# Reading a minibinder interface on a DUF2796 protein

A phenylalanine projecting from a helix marked one edge of this site on a DUF2796 domain-containing protein from Pseudomonadota. Much of the remainder lay on strands, where small nonpolar side chains mixed with acidic and polar ones. The binder was a helical protein of 63 residues.

Target sequence: MSKTRLRRISSGFALAAALFAASFLSAQAQQQHAHVHGQLKLDVAVDGPTVVIDMESPLDNIVGFERAPKTDAEKKTAEDAIAQLRAADKLFAIDPAANCKLGPVELRSSALGLGNPDPGEPAGHADLDATISFNCTHAAAAKFIDVNLFSAFKGTRQIDVQIATAQGQSKRQLKRPAGAQATQPVRLNLGK

Starting binder: DDDEEEEELARRLLRAYRRRGGDPSIYIFYKMLKKARKKNPALRRAIRRAVRRFLEKVEADDQ

Here is the predicted structure of the unmutated complex.
Amino acid sequence: MSKTRLRRISSGFALAAALFAASFLSAQAQQQHAHVHGQLKLDVAVDGPTVVIDMESPLDNIVGFERAPKTDAEKKTAEDAIAQLRAADKLFAIDPAANCKLGPVELRSSALGLGNPDPGEPAGHADLDATISFNCTHAAAAKFIDVNLFSAFKGTRQIDVQIATAQGQSKRQLKRPAGAQATQPVRLNLGK
Amino acid sequence: DDDEEEEELARRLLRAYRRRGGDPSIYIFYKMLKKARKKNPALRRAIRRAVRRFLEKVEADDQ
């Protein structure tokens, strides 16, 4: 009785699982479309006591340039944008029914010297990414998030949103309101 | 330690993904988990907790 044949079957199963994982990752990479100026992406995950928001944007949408700041005016613009992003509960006002408090926030931008470089990350020249968490007593009770990104960042024209919960996924698109309406929040409906 | 837990959570997500024939919610949680490795410890822990609770619900529903 040779154990070698049973190992081959087990190796084939492990190999199939690895190929599936690679296909899963490849599909995700294809859905991560190249960034477009004026366009910002949000992934919103809601589960249990937590809301996690992952934001990906060209730096231009946030500060109006795509390099390290050079002038004092550009440095102040970047500092103000960083401060606004760190006050993320003013950018994302979650339905009070969920009773959320802002948790950890992490910002990543090589041009602004934020976060750690990822040596395997594709060359996105001058992006700004944020990961934002909220601790909630009733996260599933949230019916909406009021988004103030258009008011905070005038270069942002469109926000593509994916919302994920244990019940399913949905997509939303938010567009910058015309004129003075852009100073008001835009409501992201969470689908219940 | 953290790496081992995250690898197990990733395996559970992939199993659930396969069982459902591709599920966009699982994809989003998997993406957040993979990105968590470079985040500060408190945020990394918050993301792991969210993924763990998500999986508990998904796996219970798939029984």

Nothing here was measured: the structures were computed, and each outcome is a prediction drawn from the modelled interface. Every design was compared with the parent sequence, meaning the best one up to that point. All changes were made in the binder.

## 1. Phe29Ala and Lys35Arg

Phe29Ala with Lys35Arg was predicted to impair binding. On the binder's second helix, Phe29 had covered target Ala45, Asp47 and Ala164, while Lys35 formed salt bridges with target Asp54 and Glu56. The design could not be placed reliably. Losing the ring or reshaping the positive side chain could each have been responsible.

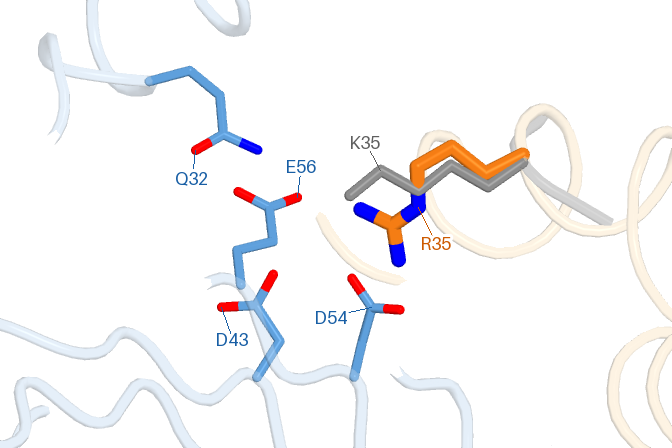
Lys35Arg overlaid on the earlier pose near target Asp43, Asp54 and Glu56, with the old side chain gray, the new one orange and target residues blue. Here and below, any dashes link polar atoms that lie close in one sampled model; the text follows the consensus of the predictions, so the two can differ.

## 2. Ser25Glu

Ser25Glu ranked far worse. Ser25, early in the second helix, had rested against target Ala164 and hydrogen-bonded to the backbone of Thr165, Gly168 and Gln169. No dependable pose emerged with glutamate, which was probably too long for a position so near the target's main chain.

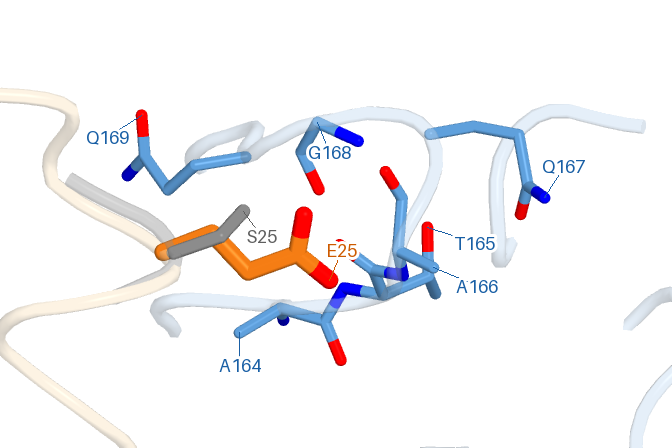
Ser25Glu overlaid on the earlier pose, with target Ala164 through Gln169.

## 3. Ser25Arg and Leu43Ala

Together, Ser25Arg and Leu43Ala were predicted to destabilize the complex greatly, and its arrangement became uncertain. Arginine may have crowded position 25, as glutamate seemed to. However, alanine also shortened a third-helix side chain that had touched target Pro104 and Thr131, so the blame could not be assigned.

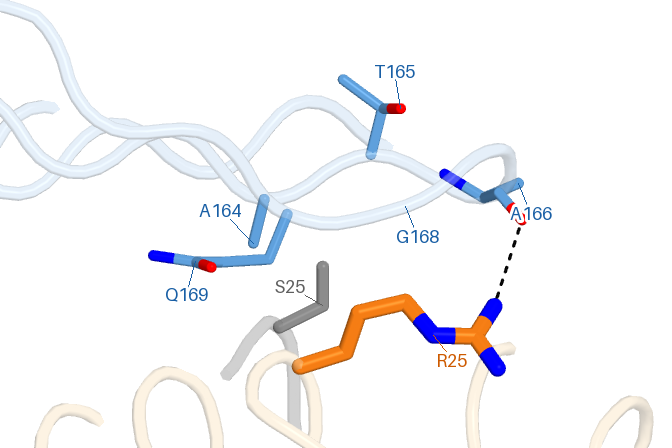
Ser25Arg beside target Ala164, Thr165, Gly168 and Gln169.

## 4. Lys35Ile

The Lys35Ile design ranked worse and had no trustworthy pose. Isoleucine is branched and uncharged, so it cannot replace lysine's salt bridges to target Asp54 and Glu56. Made alone, this change suggested that the charge pairing helped hold the binder.

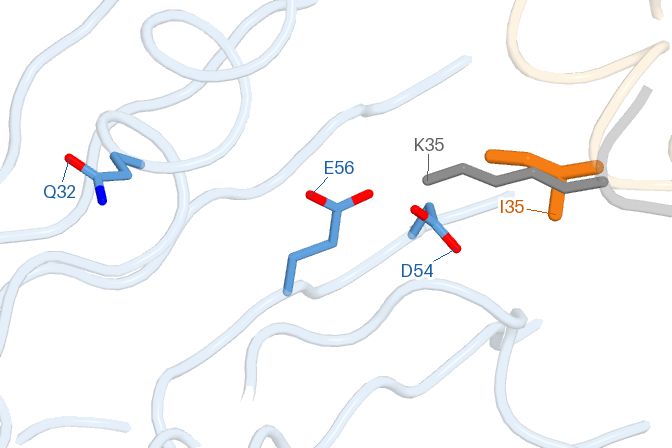
Lys35Ile near target Gln32, Asp54 and Glu56.

## 5. Phe54Asn

Binding was predicted to suffer with Phe54Asn. In the binder's third helix, Phe54 had lain against target Thr165 and Ala166 and made a backbone hydrogen bond with Asp47. The new design's placement was unclear, but a smaller, polar amide would be expected to cover those methyl groups poorly.

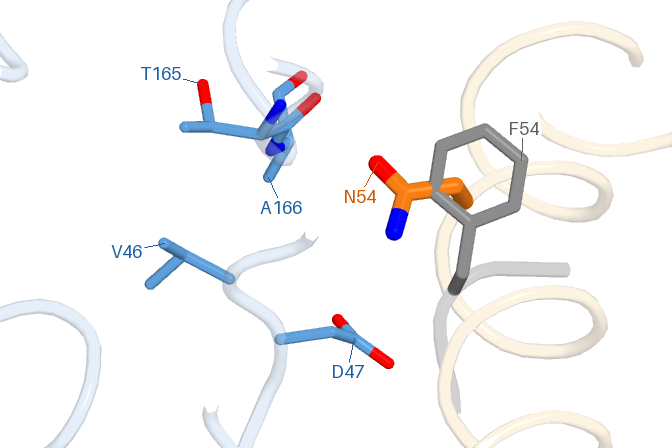
Phe54Asn with target Asp47, Thr165 and Ala166.

## 6. Phe54Ser

Phe54Ser ranked far worse, again without a settled pose. Serine offers even less surface than asparagine to target Thr165 and Ala166. The larger loss fitted the idea that this position needed nonpolar bulk.

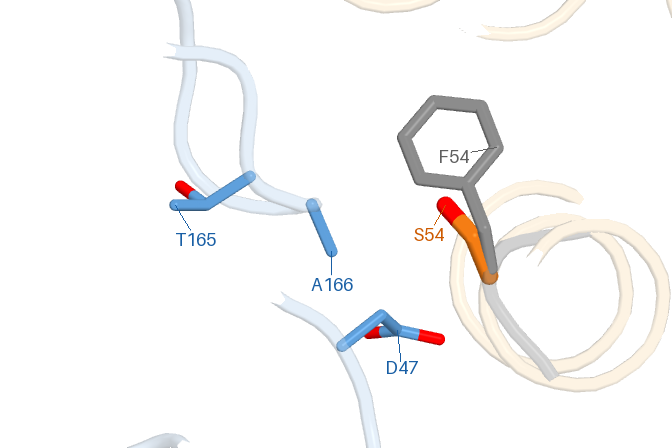
Phe54Ser overlaid on the earlier pose beside target Asp47, Thr165 and Ala166.

## 7. Asn40Glu and Leu43Met

Asn40Glu with Leu43Met was predicted to improve binding greatly. Binder loop residue Asn40 had only grazed target Pro104, Val105 and Glu106. Glu40 settled against Glu106 and made a backbone hydrogen bond with it, despite their like charges. Met43 kept leucine's contacts with target Pro104 and Thr131 and also reached Val105, Ile132 and Ser133, plausibly because its unbranched chain could follow the strand surface.

Elsewhere, binder Lys39 no longer sat close to the similarly charged target Arg108, and Phe54 lost its backbone hydrogen bond. Neither change could be credited alone, and both entered the parent sequence.

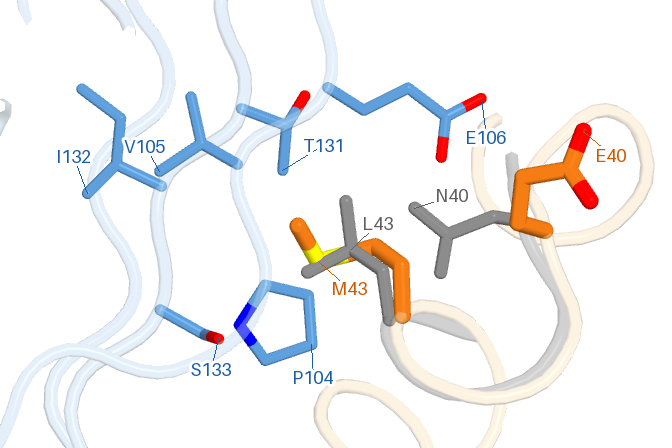
Leu43Met and Asn40Glu with target Pro104 to Glu106 and Thr131 to Ser133.

## 8. Lys35Phe

A large destabilization of the complex was predicted for Lys35Phe, which left the binder's position in doubt. As with isoleucine, the likely cost was a nonpolar group facing target Asp54 and Glu56, whose carboxylates lost their positive partner.

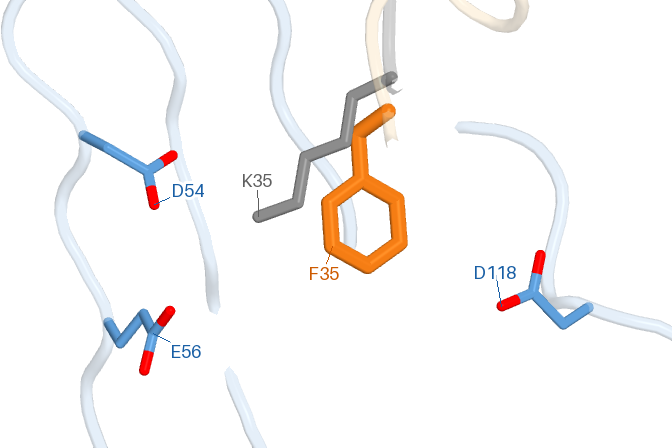
Lys35Phe near target Asp54, Glu56 and Asp118.

## 9. Arg49Trp

Arg49Trp ranked far worse. Arg49, on the third helix, had touched target Pro49 and hydrogen-bonded to Thr50 and Asn135. Tryptophan retained only the proline contact. A new salt bridge from binder Lys57 to target Asp47 did not compensate, suggesting that arginine's flexible polar reach suited this spot better than a rigid ring.

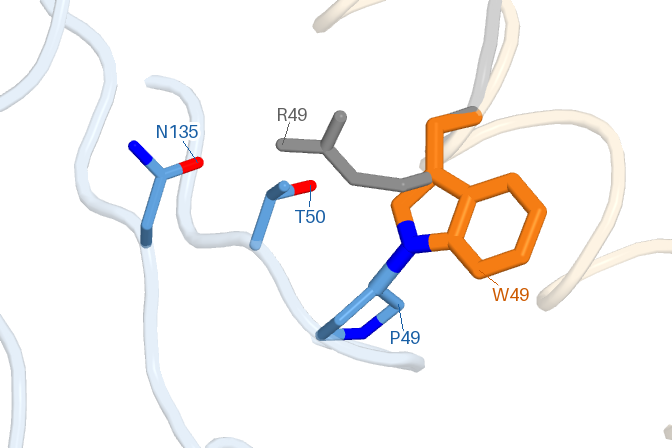
Arg49Trp with target Pro49, Thr50 and Asn135.

## 10. Phe54Ser and Val58Ala

Combining Phe54Ser with Val58Ala was predicted to impair binding severely, and no reliable pose resulted. Both changes trimmed third-helix side chains that had met target Ala166. Phe54Ser alone had already caused a large loss, so this design revealed little about Val58.

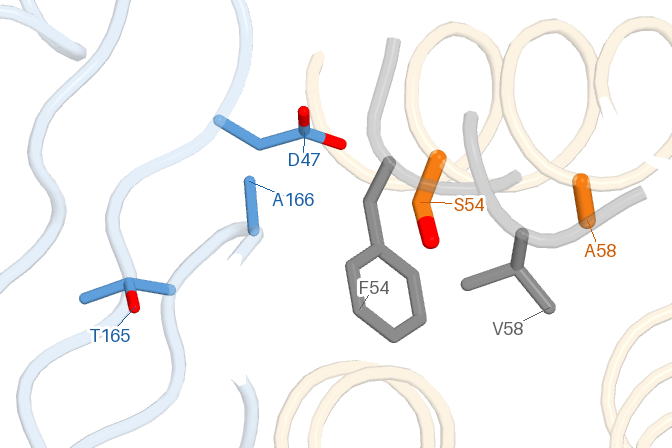
Phe54Ser and Val58Ala near target Asp47, Thr165 and Ala166.

## 11. Lys35Tyr and Ala50Arg

The design carrying Lys35Tyr and Ala50Arg ranked far worse and could not be positioned with confidence. Tyrosine removed the charge that had paired with target Asp54 and Glu56. Arginine added bulk where binder Ala50 had met target Thr50, but whether it also did harm remained unknown.

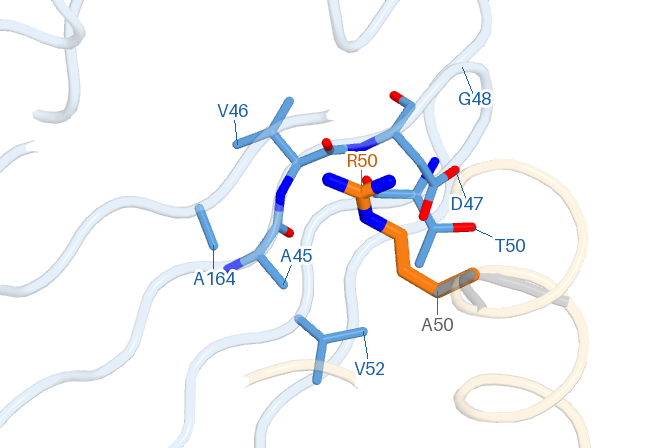
Ala50Arg overlaid on the earlier pose near target Asp47, Thr50 and Val52.

## 12. Lys39Met

Lys39Met was predicted to stabilize the complex. In the binder's loop, lysine had leaned on target Glu106 and hydrogen-bonded to Thr131. Methionine gave up that bond and packed against both residues, so a neutral chain of similar length apparently fitted better. Although binder Lys35 now lay near the positive target Arg108, the design ranked higher and became the parent sequence.

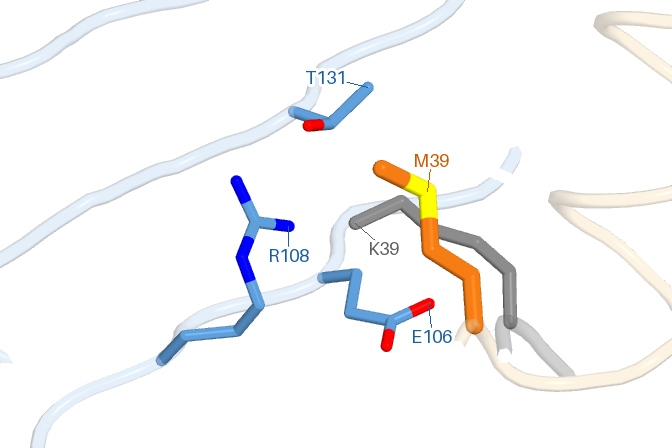
Lys39Met with target Glu106, Arg108 and Thr131.

## 13. Lys31Arg and Lys57Arg

Lys31Arg with Lys57Arg left predicted binding about the same. On the second helix, Arg31 preserved the salt bridge to target Asp43 and added one to Glu56. Arg57 touched target Ala166 just as lysine had. The extra charge pairing brought no net benefit, and neither change was kept.

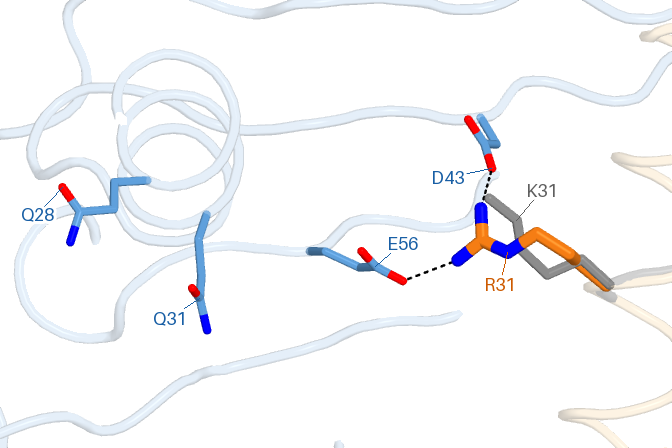
Lys31Arg with target Gln28, Gln31, Asp43 and Glu56.

## 14. Glu40Ile and Lys57Leu

The ranking was essentially unmoved by Glu40Ile and Lys57Leu. Ile40 maintained the packing and backbone hydrogen bond with target Glu106, suggesting that these did not require glutamate. Leu57 touched target Asp47 as well as Ala166, while binder Arg53 lost its packing against target Asp47 and Pro49. The parent sequence was retained.

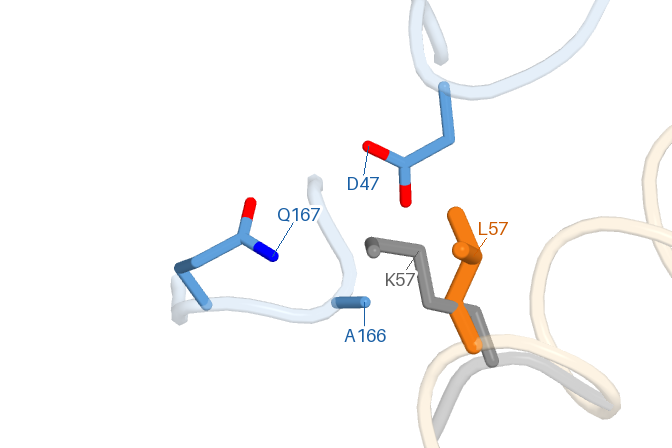
Lys57Leu beside target Asp47, Ala166 and Gln167.

## 15. Ser25Ala and Ala46Ile

Ser25Ala together with Ala46Ile was predicted to improve binding. Ala25 lacked serine's hydrogen bonds but fitted against target Ala164, Gly168 and Gln169, implying that smallness mattered more here than the hydroxyl. On the third helix, Ala46 had hardly reached target Ser133, whereas Ile46 packed against it and Pro104. Binder Arg53 also gained a hydrogen bond to target Thr50. Both changes were carried forward, with their separate contributions unresolved.

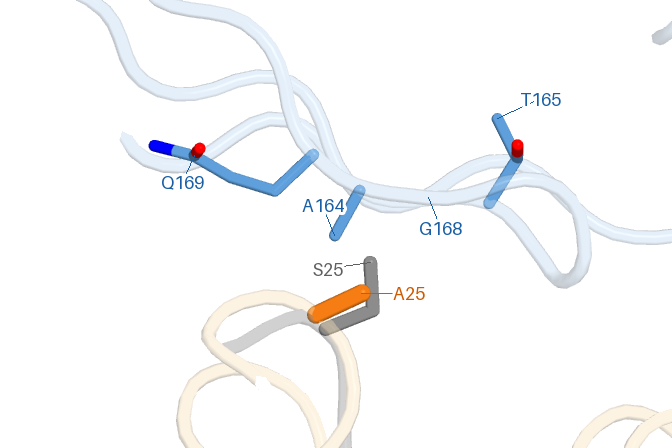
Ser25Ala with target Ala164, Thr165, Gly168 and Gln169.

## 16. Tyr27Trp and Asp61Ser

With Tyr27Trp and Asp61Ser, the predicted stability of the complex hardly changed. Tyr27, on the second helix, had lain against target Phe24 and Gln28, and Asp61, near the binder's end, had only brushed target Ala166. Neither replacement held a consistent contact, and binder Leu14 also lost touch with Phe24. A salt bridge from binder Lys57 to target Asp47 may have offset these losses, but the contacts gave no clear explanation. The changes were not adopted.

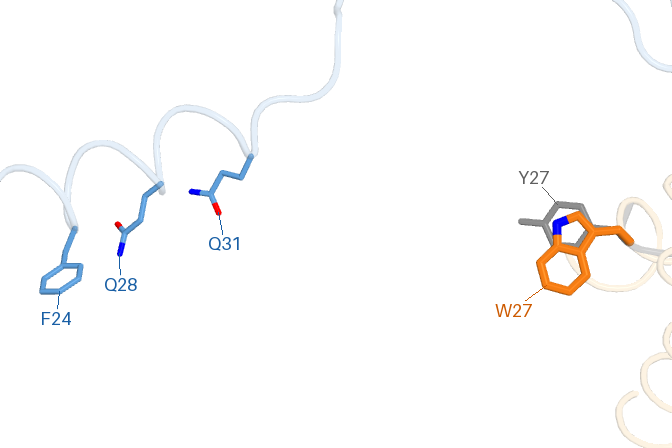
Tyr27Trp near target Phe24, Gln28 and Gln31.

## What the target favors

Design 15 was the best overall, carrying Ser25Ala, Lys39Met, Asn40Glu, Leu43Met and Ala46Ile. It ranked far better than the starting binder, and its interface was predicted with confidence.

Final binder: DDDEEEEELARRLLRAYRRRGGDPAIYIFYKMLKKARKMEPAMRRIIRRAVRRFLEKVEADDQ

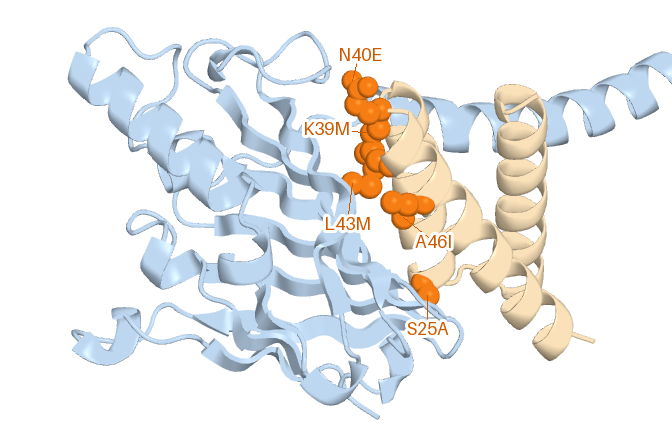
The final complex, with the target pale blue, the binder pale orange and side chains differing from the start as orange spheres.

The predictions favored nonpolar side chains along the target strands bearing Pro104, Glu106, Thr131 and Ser133. Binder Met39 helped by itself, while Met43 and Ile46 each belonged to an improving pair. Binder position 40 made a backbone hydrogen bond with either glutamate or isoleucine.

Binder Ile28, Phe29 and Met32 covered the strand surface around target Asp43, Ala45, Val52 and Ala164, though none was tested alone. Binder Leu14, Tyr17 and Tyr27 met target Phe24, where losing some contact appeared tolerable.

Elsewhere on the binder, the predictions favored a small residue at 25, lysine at 35 facing target Asp54 and Glu56, a positive side chain at 31 beside target Asp43, arginine over tryptophan at 49, and phenylalanine at 54 against target Thr165 and Ala166. They argued against long charged side chains at 25, nonpolar replacements at 35 and small polar residues at 54.